# A minibinder against the RNA-binding protein Hfq

The binder covered a patch of bacterial Hfq built mainly from β-strands and their connecting loops. The patch offered an open strand edge for backbone pairing, with aliphatic and aromatic side chains beside it and charged groups around the rim.

Target sequence: MGKAINLQDMFLNQVRKEGVPVQIYLNSSVQLRGTVRGFDAFTILIDQPGKPTGLVYKHAVASIVPARSVSSYKTAQEIEAERASREGEPGES

Starting binder sequence: ENETLGGTEEILELEVRGNIVRARTPEEIFIVKIKLEELDEKSGEARYRFIIRDESGREYPFRVYNKASELSDALETILRALIRYINRERAEQ

The two are predicted to dock like this:
């Protein structure tokens, strides 16, 4: 799901601003863990400790799970994602 | 706001020769070396190592996750994001 989703961009901006680590699950089953250093309309940069900074395309992302609640705002979706990262949940869109 | 920094990362010229790309921006020329590290044959998703060298000789390693069939079309978008990141890191460090 990649059309003008305000919530994902708001979430990405909050985790970036607050330095909250995330785990990014790609459609290829690759998992990246680190802090979001930036993003634009198409890409996300994630800074992984001890590894080169990663660039992923947003449309290759199945899910993004924060390590803890973002302090300024959270939704039922964010709470659900934080509590349960899921194998087997399809990354339709 | 001290100045307008929005959206001015610009690549004026890309010259591609094999796995080496010369990216010219208004400020400097970056030399980019690209190596395919891993390809998931099922999905076509690939992991590349990009090493970007600035004019001072510093090298910045990245991991780029992208579908292999799309890399050529995505190259300018990827490099714009990575160079923007480099510029920001140099300013913040």
């Amino acid at each position: 799901m990649g059309k003008a989703i305000n919530l994902q961009d708001m979430f990405l901006n909050q985790v970036r601003k607050e330095g909250v680590p995330v785990q990014i699950y790609l459609n290829s089953s690759v998992q990246l863990r680190g802090t979001v250093r930036g993003f634009d309309a198409f890409t996300i940069l994630i800074d992984q400790p001890g590894k080169p900074t990663g660039l992923v395309y947003k449309h290759a992302v199945a899910s993004i799970v924060p390590a803890r609640s973002v302090s300024s705002y959270k939704t039922a979706q964010e709470i659900e994602a934080e509590r349960a990262s899921r194998e087997g949940e399809p990354g339709e869109s | 706001e001290n100045e307008t920094l929005g959206g001015t990362e610009e690549i004026l010229e890309l010259e591609v020769r094999g796995n080496i790309v010369r990216a010219r921006t208004p400020e400097e020329i970056f030399i980019v070396k690209i190596k395919l590290e891993e390809l998931d044959e099922k999905s076509g998703e690939a992991r590349y190592r990009f090493i970007i060298r600035d004019e001072s000789g510093r090298e910045y390693p990245f991991r780029v996750y992208n579908k292999a069939s799309e890399l050529s079309d995505a190259l300018e978008t990827i490099l714009r994001a990575l160079i923007r990141y480099i510029n920001r890191e140099r300013a913040e460090q």

The 93-residue binder laid its fifth strand along Thr53 and Leu55 of Hfq and rested its helix on the adjoining surface. Each variant was made from, and compared with, the best design so far, called the reference. All structures and binding outcomes here were computed, and no affinity measurement supports them.

1. E89L replaced a glutamate on the binder's helix that formed a salt bridge with target Arg37. Predicted binding was much weaker, and the variant could not be placed reliably on Hfq. Leucine cannot pair with a guanidinium group, so the loss of charge complementarity was a likely cause.

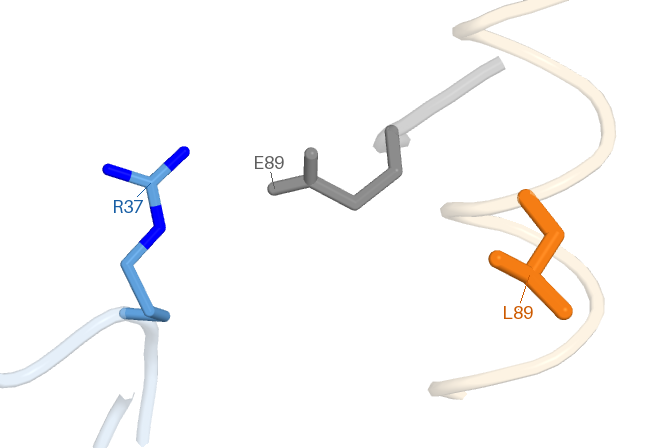
E89L laid onto the reference pose near target Arg37, with the old side chain gray, the new one orange and the target residue blue. These views use one predicted model apiece and draw its polar contacts as dashes; the text follows the consensus of the predictions, so the two can differ.

2. D40S changed the binder's own Asp40, a third-strand residue with no persistent target contact. Predicted affinity stayed about the same, and the change was not kept. Serine was equally uninvolved, which probably explained the tolerance. Elsewhere, binder Thr4 gained a contact with target Phe39, without evident benefit.

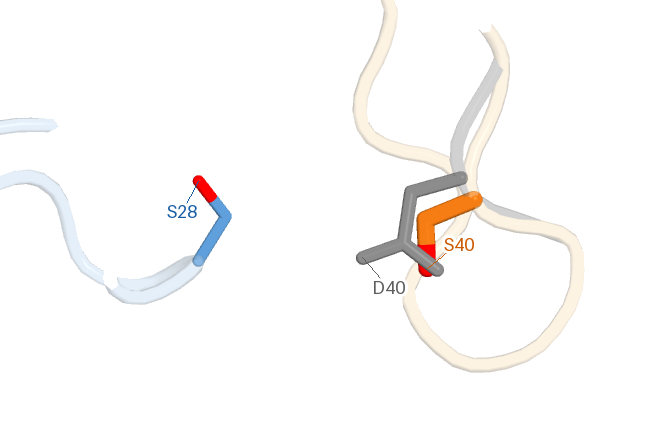
D40S on the binder, shown with target Ser28.

3. F62S removed an aromatic ring from the binder's fifth strand, where it lay against target Thr53. The variant was predicted to bind far more weakly and had no well-defined position on Hfq. A small, polar serine probably left a gap in the packing that supported this strand.

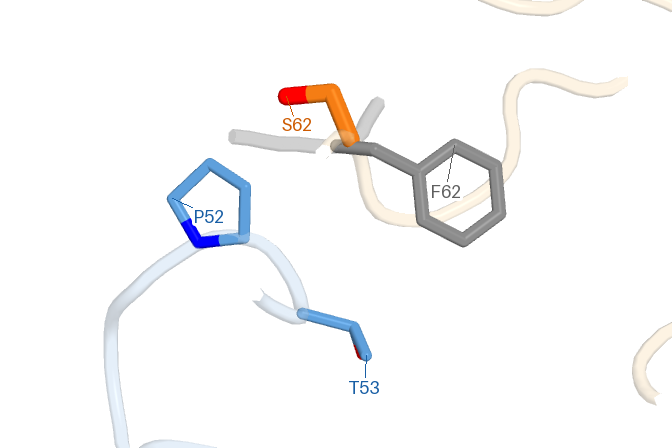
F62S laid onto the reference pose, with target Pro52 and Thr53.

4. L82E put a carboxylate on the binder's helix where leucine had touched target Leu55. Predicted affinity fell sharply, and no dependable complex emerged. Burying a charge among hydrocarbon side chains strips away its water without supplying a partner, a plausible source of the loss.

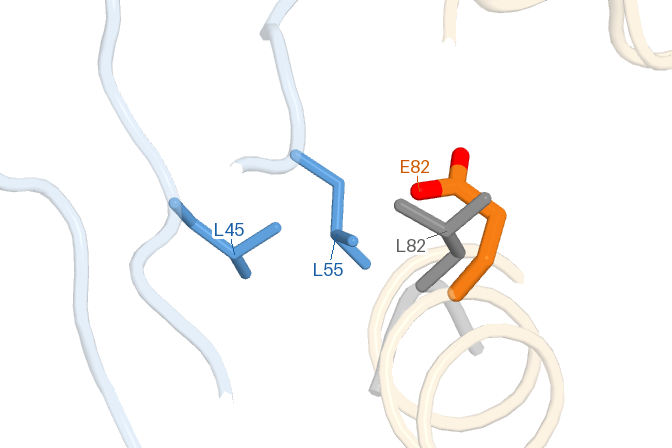
L82E beside target Leu45 and Leu55.

5. Y65V shortened a fifth-strand residue whose ring met target Leu26, Val30, Leu32 and Val56, and whose backbone hydrogen-bonded to target Leu55. The result was expected to be a much weaker binder, and its placement was uncertain. Valine suits β-strands, but it presumably could not reach across this hydrophobic patch.

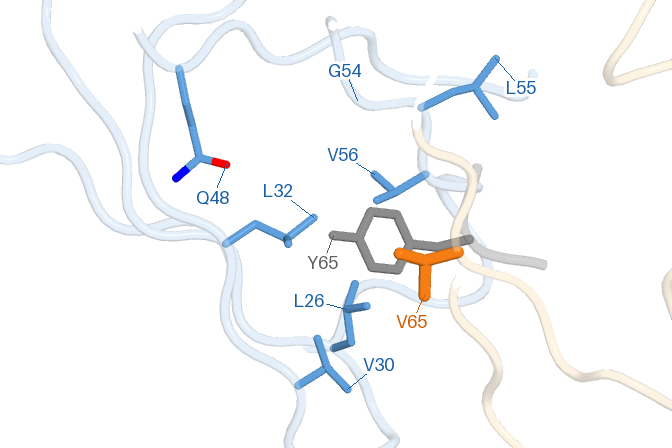
Y65V among target Leu26, Val30, Leu32 and Val56.

6. A81L enlarged a helix residue that had only grazed target Asp40, Thr43, Leu45 and Leu55. Predicted binding was far weaker, with no trustworthy arrangement of the two chains. The light contacts of alanine apparently did not signal spare room, and leucine may have wedged the helix away from Hfq.

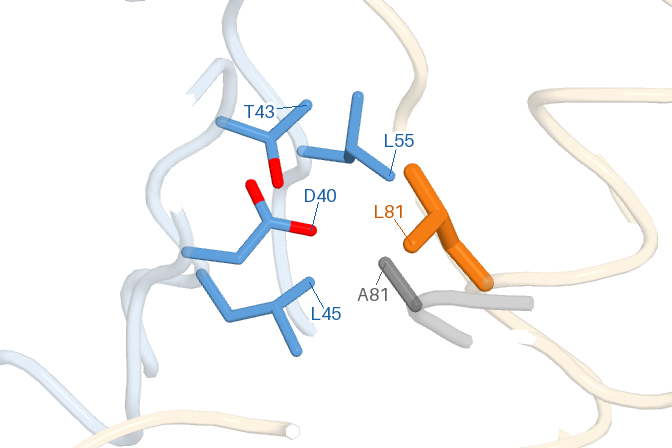
A81L facing target Asp40, Thr43, Leu45 and Leu55.

7. E3D removed a methylene group from a residue in the binder's N-terminal loop that had no lasting contact with Hfq. Predicted affinity rose greatly, and this variant became the reference. Asp3 lay against target Asp40, while binder Thr4 touched target Arg16 and Phe39 and formed a backbone hydrogen bond with the latter. Since the charge was unchanged, the shorter side chain probably favored a loop shape that fitted the target.

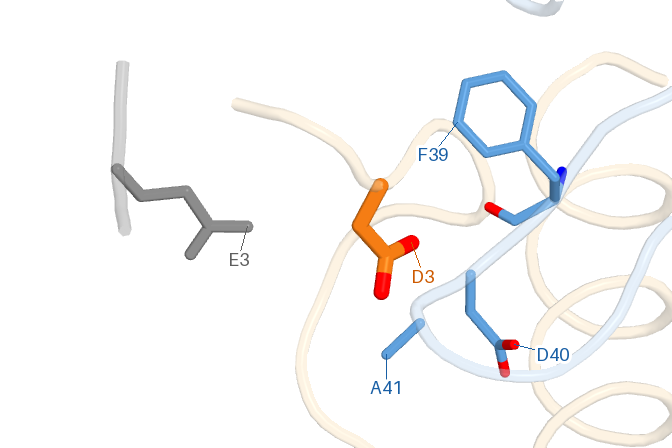
E3D near target Phe39, Asp40 and Ala41, with the earlier binder laid onto the new pose.

8. E45Q neutralized a glutamate on the binder's fourth strand that touched target Ser28. The variant was predicted to bind more weakly than the new reference. Glutamine still met the same serine, so the contacts did not explain the loss, although the negative charge may have contributed at longer range.

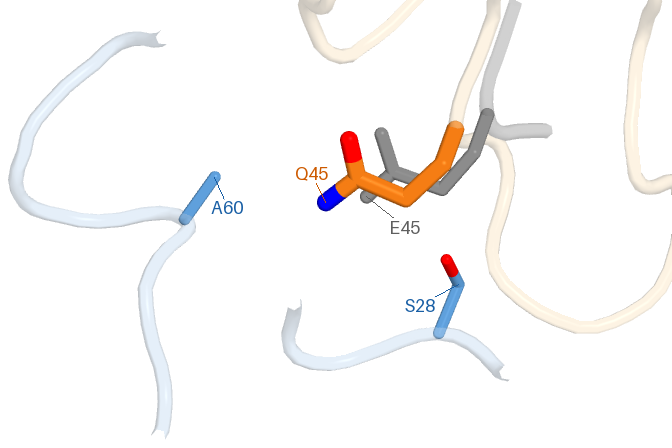
E45Q with target Ser28 and Ala60.

9. D3R placed a long, positive side chain at the loop position where aspartate adjoined target Asp40. Predicted affinity fell. Arginine made no stable contact, binder Thr4 lost its hydrogen bonds to target Phe39, and binder Leu5 left target Gly38. A nearby acid might seem to invite arginine, but loop shape appeared to matter more than charge pairing.

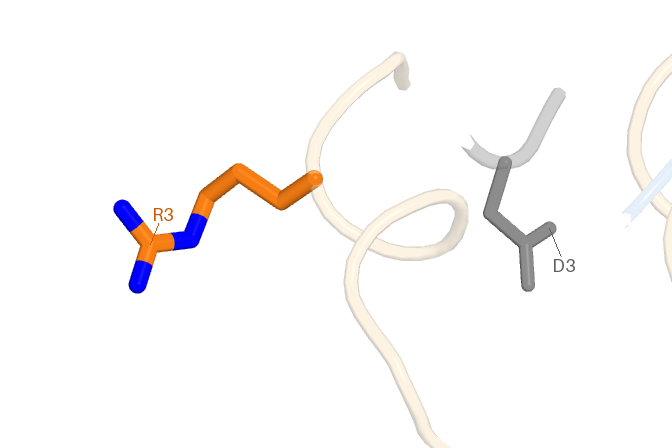
D3R with the earlier binder laid onto the new pose and no target residue near enough to draw.

10. F62L exchanged the fifth-strand ring next to target Thr53 for a smaller hydrophobic group. Predicted binding was much weaker, and the binder's position could not be established. Taken with the serine variant, this suggested that the site needed the size or flat shape of phenylalanine as well as its nonpolar character.

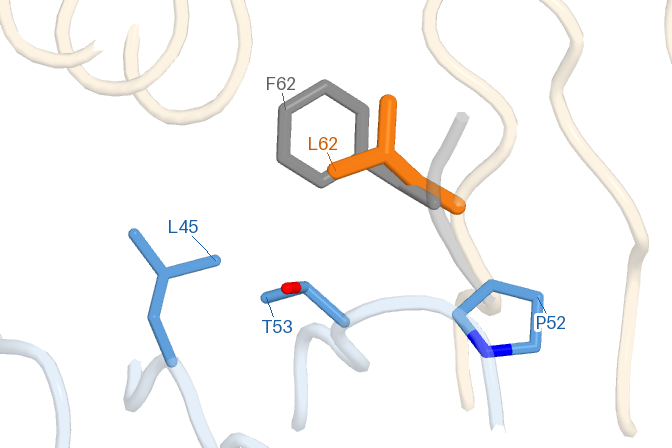
F62L near target Leu45, Pro52 and Thr53.

11. L82F introduced a ring at the helix position that rested on target Leu55. The variant was expected to be a far weaker binder. Phenylalanine reached both Leu45 and Leu55 of Hfq, but binder Leu5 parted from target Leu45, and binder Tyr85 from target Thr53. The extra bulk seemed to gain its contact by displacing its neighbors.

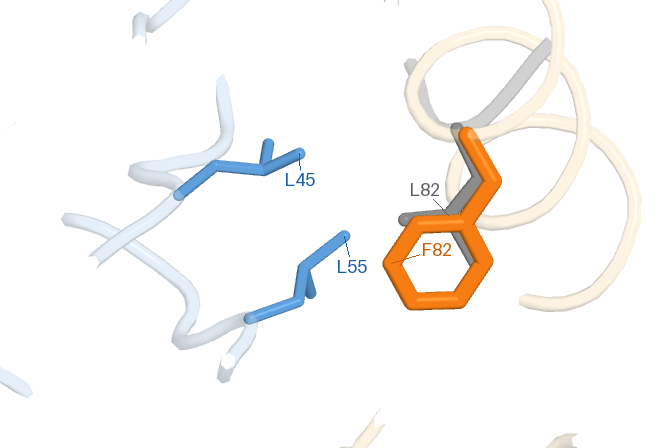
L82F with target Leu45 and Leu55.

12. Y85F removed the hydroxyl from a helix tyrosine lying against target Arg37, Leu45 and Thr53. Predicted binding was essentially unchanged, and the reference kept tyrosine. Phenylalanine met the same residues, suggesting that the ring did most of the work here.

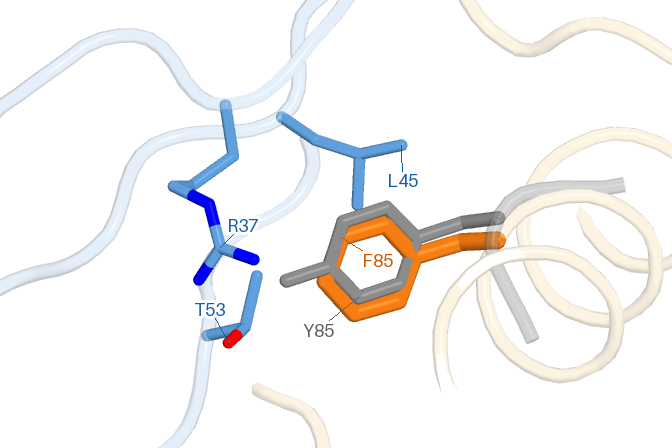
Y85F against target Arg37, Leu45 and Thr53.

13. R63L replaced a fifth-strand arginine that touched target Lys51 and Pro52, holding its positive charge near that of the lysine. Its backbone paired with target Thr53 and Leu55. The variant was predicted to bind more tightly and became the reference, now carrying E3D+R63L. Leucine preserved both the packing and the backbone hydrogen bonds, so relief of charge repulsion was the likely benefit.

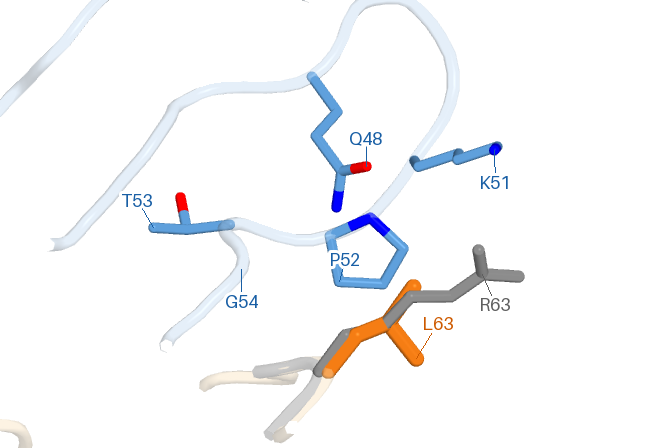
R63L alongside target Lys51, Pro52 and Thr53.

14. L5H put a polar ring in the N-terminal loop, where leucine had nestled against target Gly38, Phe39, Asp40 and Leu45. Predicted binding was weaker. Histidine found no steady partner, and the preceding binder residues also suffered: Asn2 lost its backbone hydrogen bond to target Ala41, Asp3 left target Asp40, and Thr4 left target Arg16. Leucine probably anchored the whole segment.

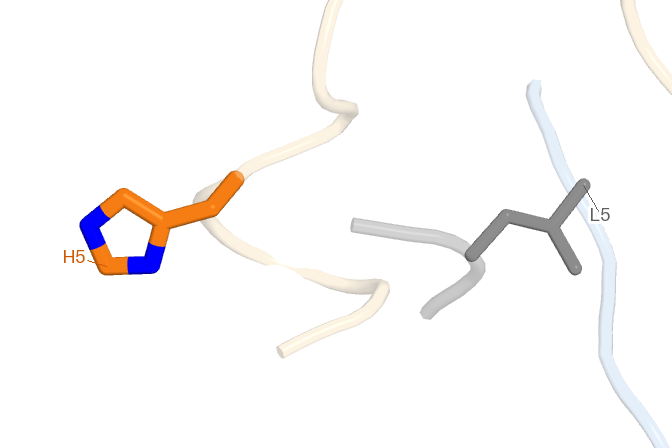
L5H with the earlier binder superposed on the new pose and no target residue within drawing range.

15. R84M removed the charge from a helix residue that formed a salt bridge with target Asp40. Predicted affinity fell. Methionine did not engage Hfq consistently, and the backbone bond between binder Asn2 and target Ala41 disappeared. The salt bridge may therefore have helped to steady the neighboring loop contact as well.

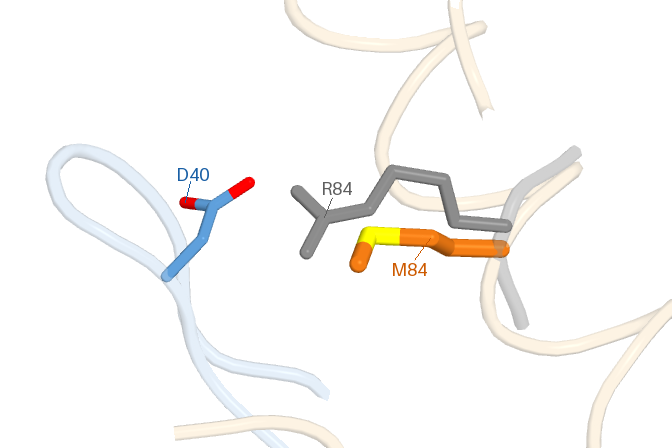
R84M opposite target Asp40.

16. Y65W enlarged the fifth-strand ring that, in this reference, touched target Val30, Leu32 and Val56 and hydrogen-bonded to target Gln48. Predicted affinity was about level, and the change was not carried forward. Tryptophan lost the bond to Gln48 but added target Leu26, keeping the other packing and the backbone bond to target Leu55. Binder Ser43 also reached target Ser28. The gains and the loss may have offset each other, with either large ring covering the patch.

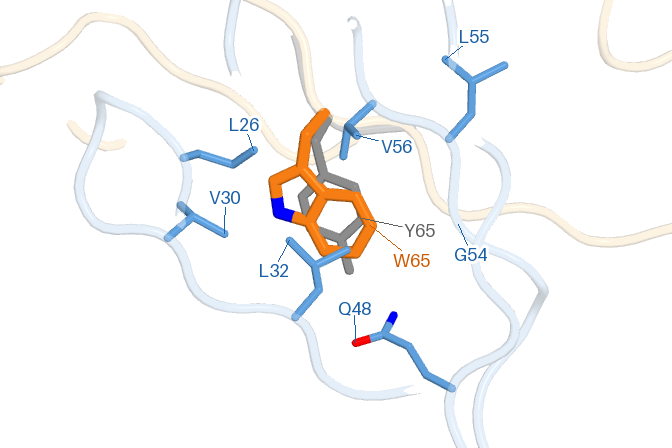
Y65W among target Leu26, Val30, Leu32, Gln48 and Val56.

17. T4Q lengthened a loop residue that touched target Arg16 and Phe39 and bonded to the Phe39 backbone through both its main chain and its side chain. The variant was expected to be a weaker binder. Glutamine held no lasting contact, and binder Asn2, Asp3 and Leu5 lost their links to target Ala41, Asp40 and Leu45, respectively. Threonine's hydroxyl, held close to the backbone, probably fixed a geometry that the flexible amide could not.

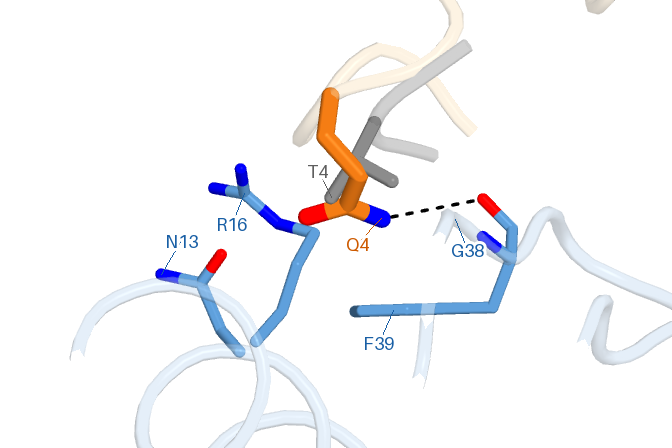
T4Q near target Asn13, Arg16, Gly38 and Phe39.

18. L5F substituted a larger hydrophobic group for the loop leucine that met target Gly38, Phe39, Asp40 and Leu45. The variant was predicted to bind more weakly. Phenylalanine retained those partners, but binder Asn2 lost its backbone bond to target Ala41, and binder Tyr85 no longer touched target Thr53. The ring apparently fitted only by disturbing its surroundings.

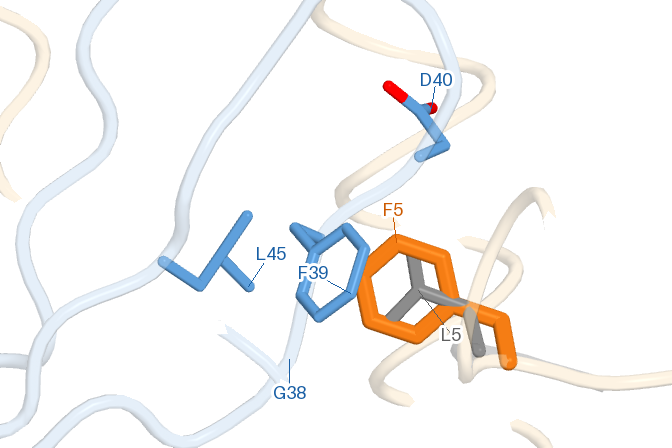
L5F against target Gly38, Phe39, Asp40 and Leu45.

The best design overall was E3D+R63L. It was predicted to bind much more tightly than the starting binder, and its interface was modelled with confidence.

Final binder sequence: ENDTLGGTEEILELEVRGNIVRARTPEEIFIVKIKLEELDEKSGEARYRFIIRDESGREYPFLVYNKASELSDALETILRALIRYINRERAEQ

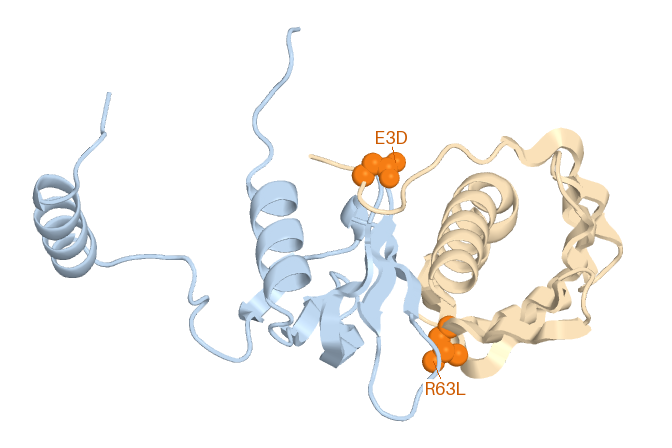
The final complex, with Hfq pale blue, the binder pale orange and the side chains changed by E3D+R63L as orange spheres.

The predictions favored a binder that paired a strand with Thr53 and Leu55 of Hfq and surrounded it with closely fitted nonpolar groups. On that binder strand, they favored phenylalanine at 62, leucine over arginine at 63 near target Lys51, and tyrosine or tryptophan at 65. On the helix, they favored a small alanine at 81, leucine at 82 and an aromatic ring at 85, with or without a hydroxyl. At the rim, binder Arg84 and Glu89 complemented target Asp40 and Arg37, and binder Glu45 fared better than its amide.

The binder's N-terminal loop provided a further attachment along target Gly38 to Ala41, where the predictions favored aspartate at 3, threonine at 4 and leucine at 5. Across the binder, they argued against shrinking the rings at 62 and 65, burying a charge at 82, removing the salt bridges, or adding bulk at 5, 81 and 82. A larger side chain could keep or extend its own contacts and still lower predicted affinity while its neighbors lost theirs.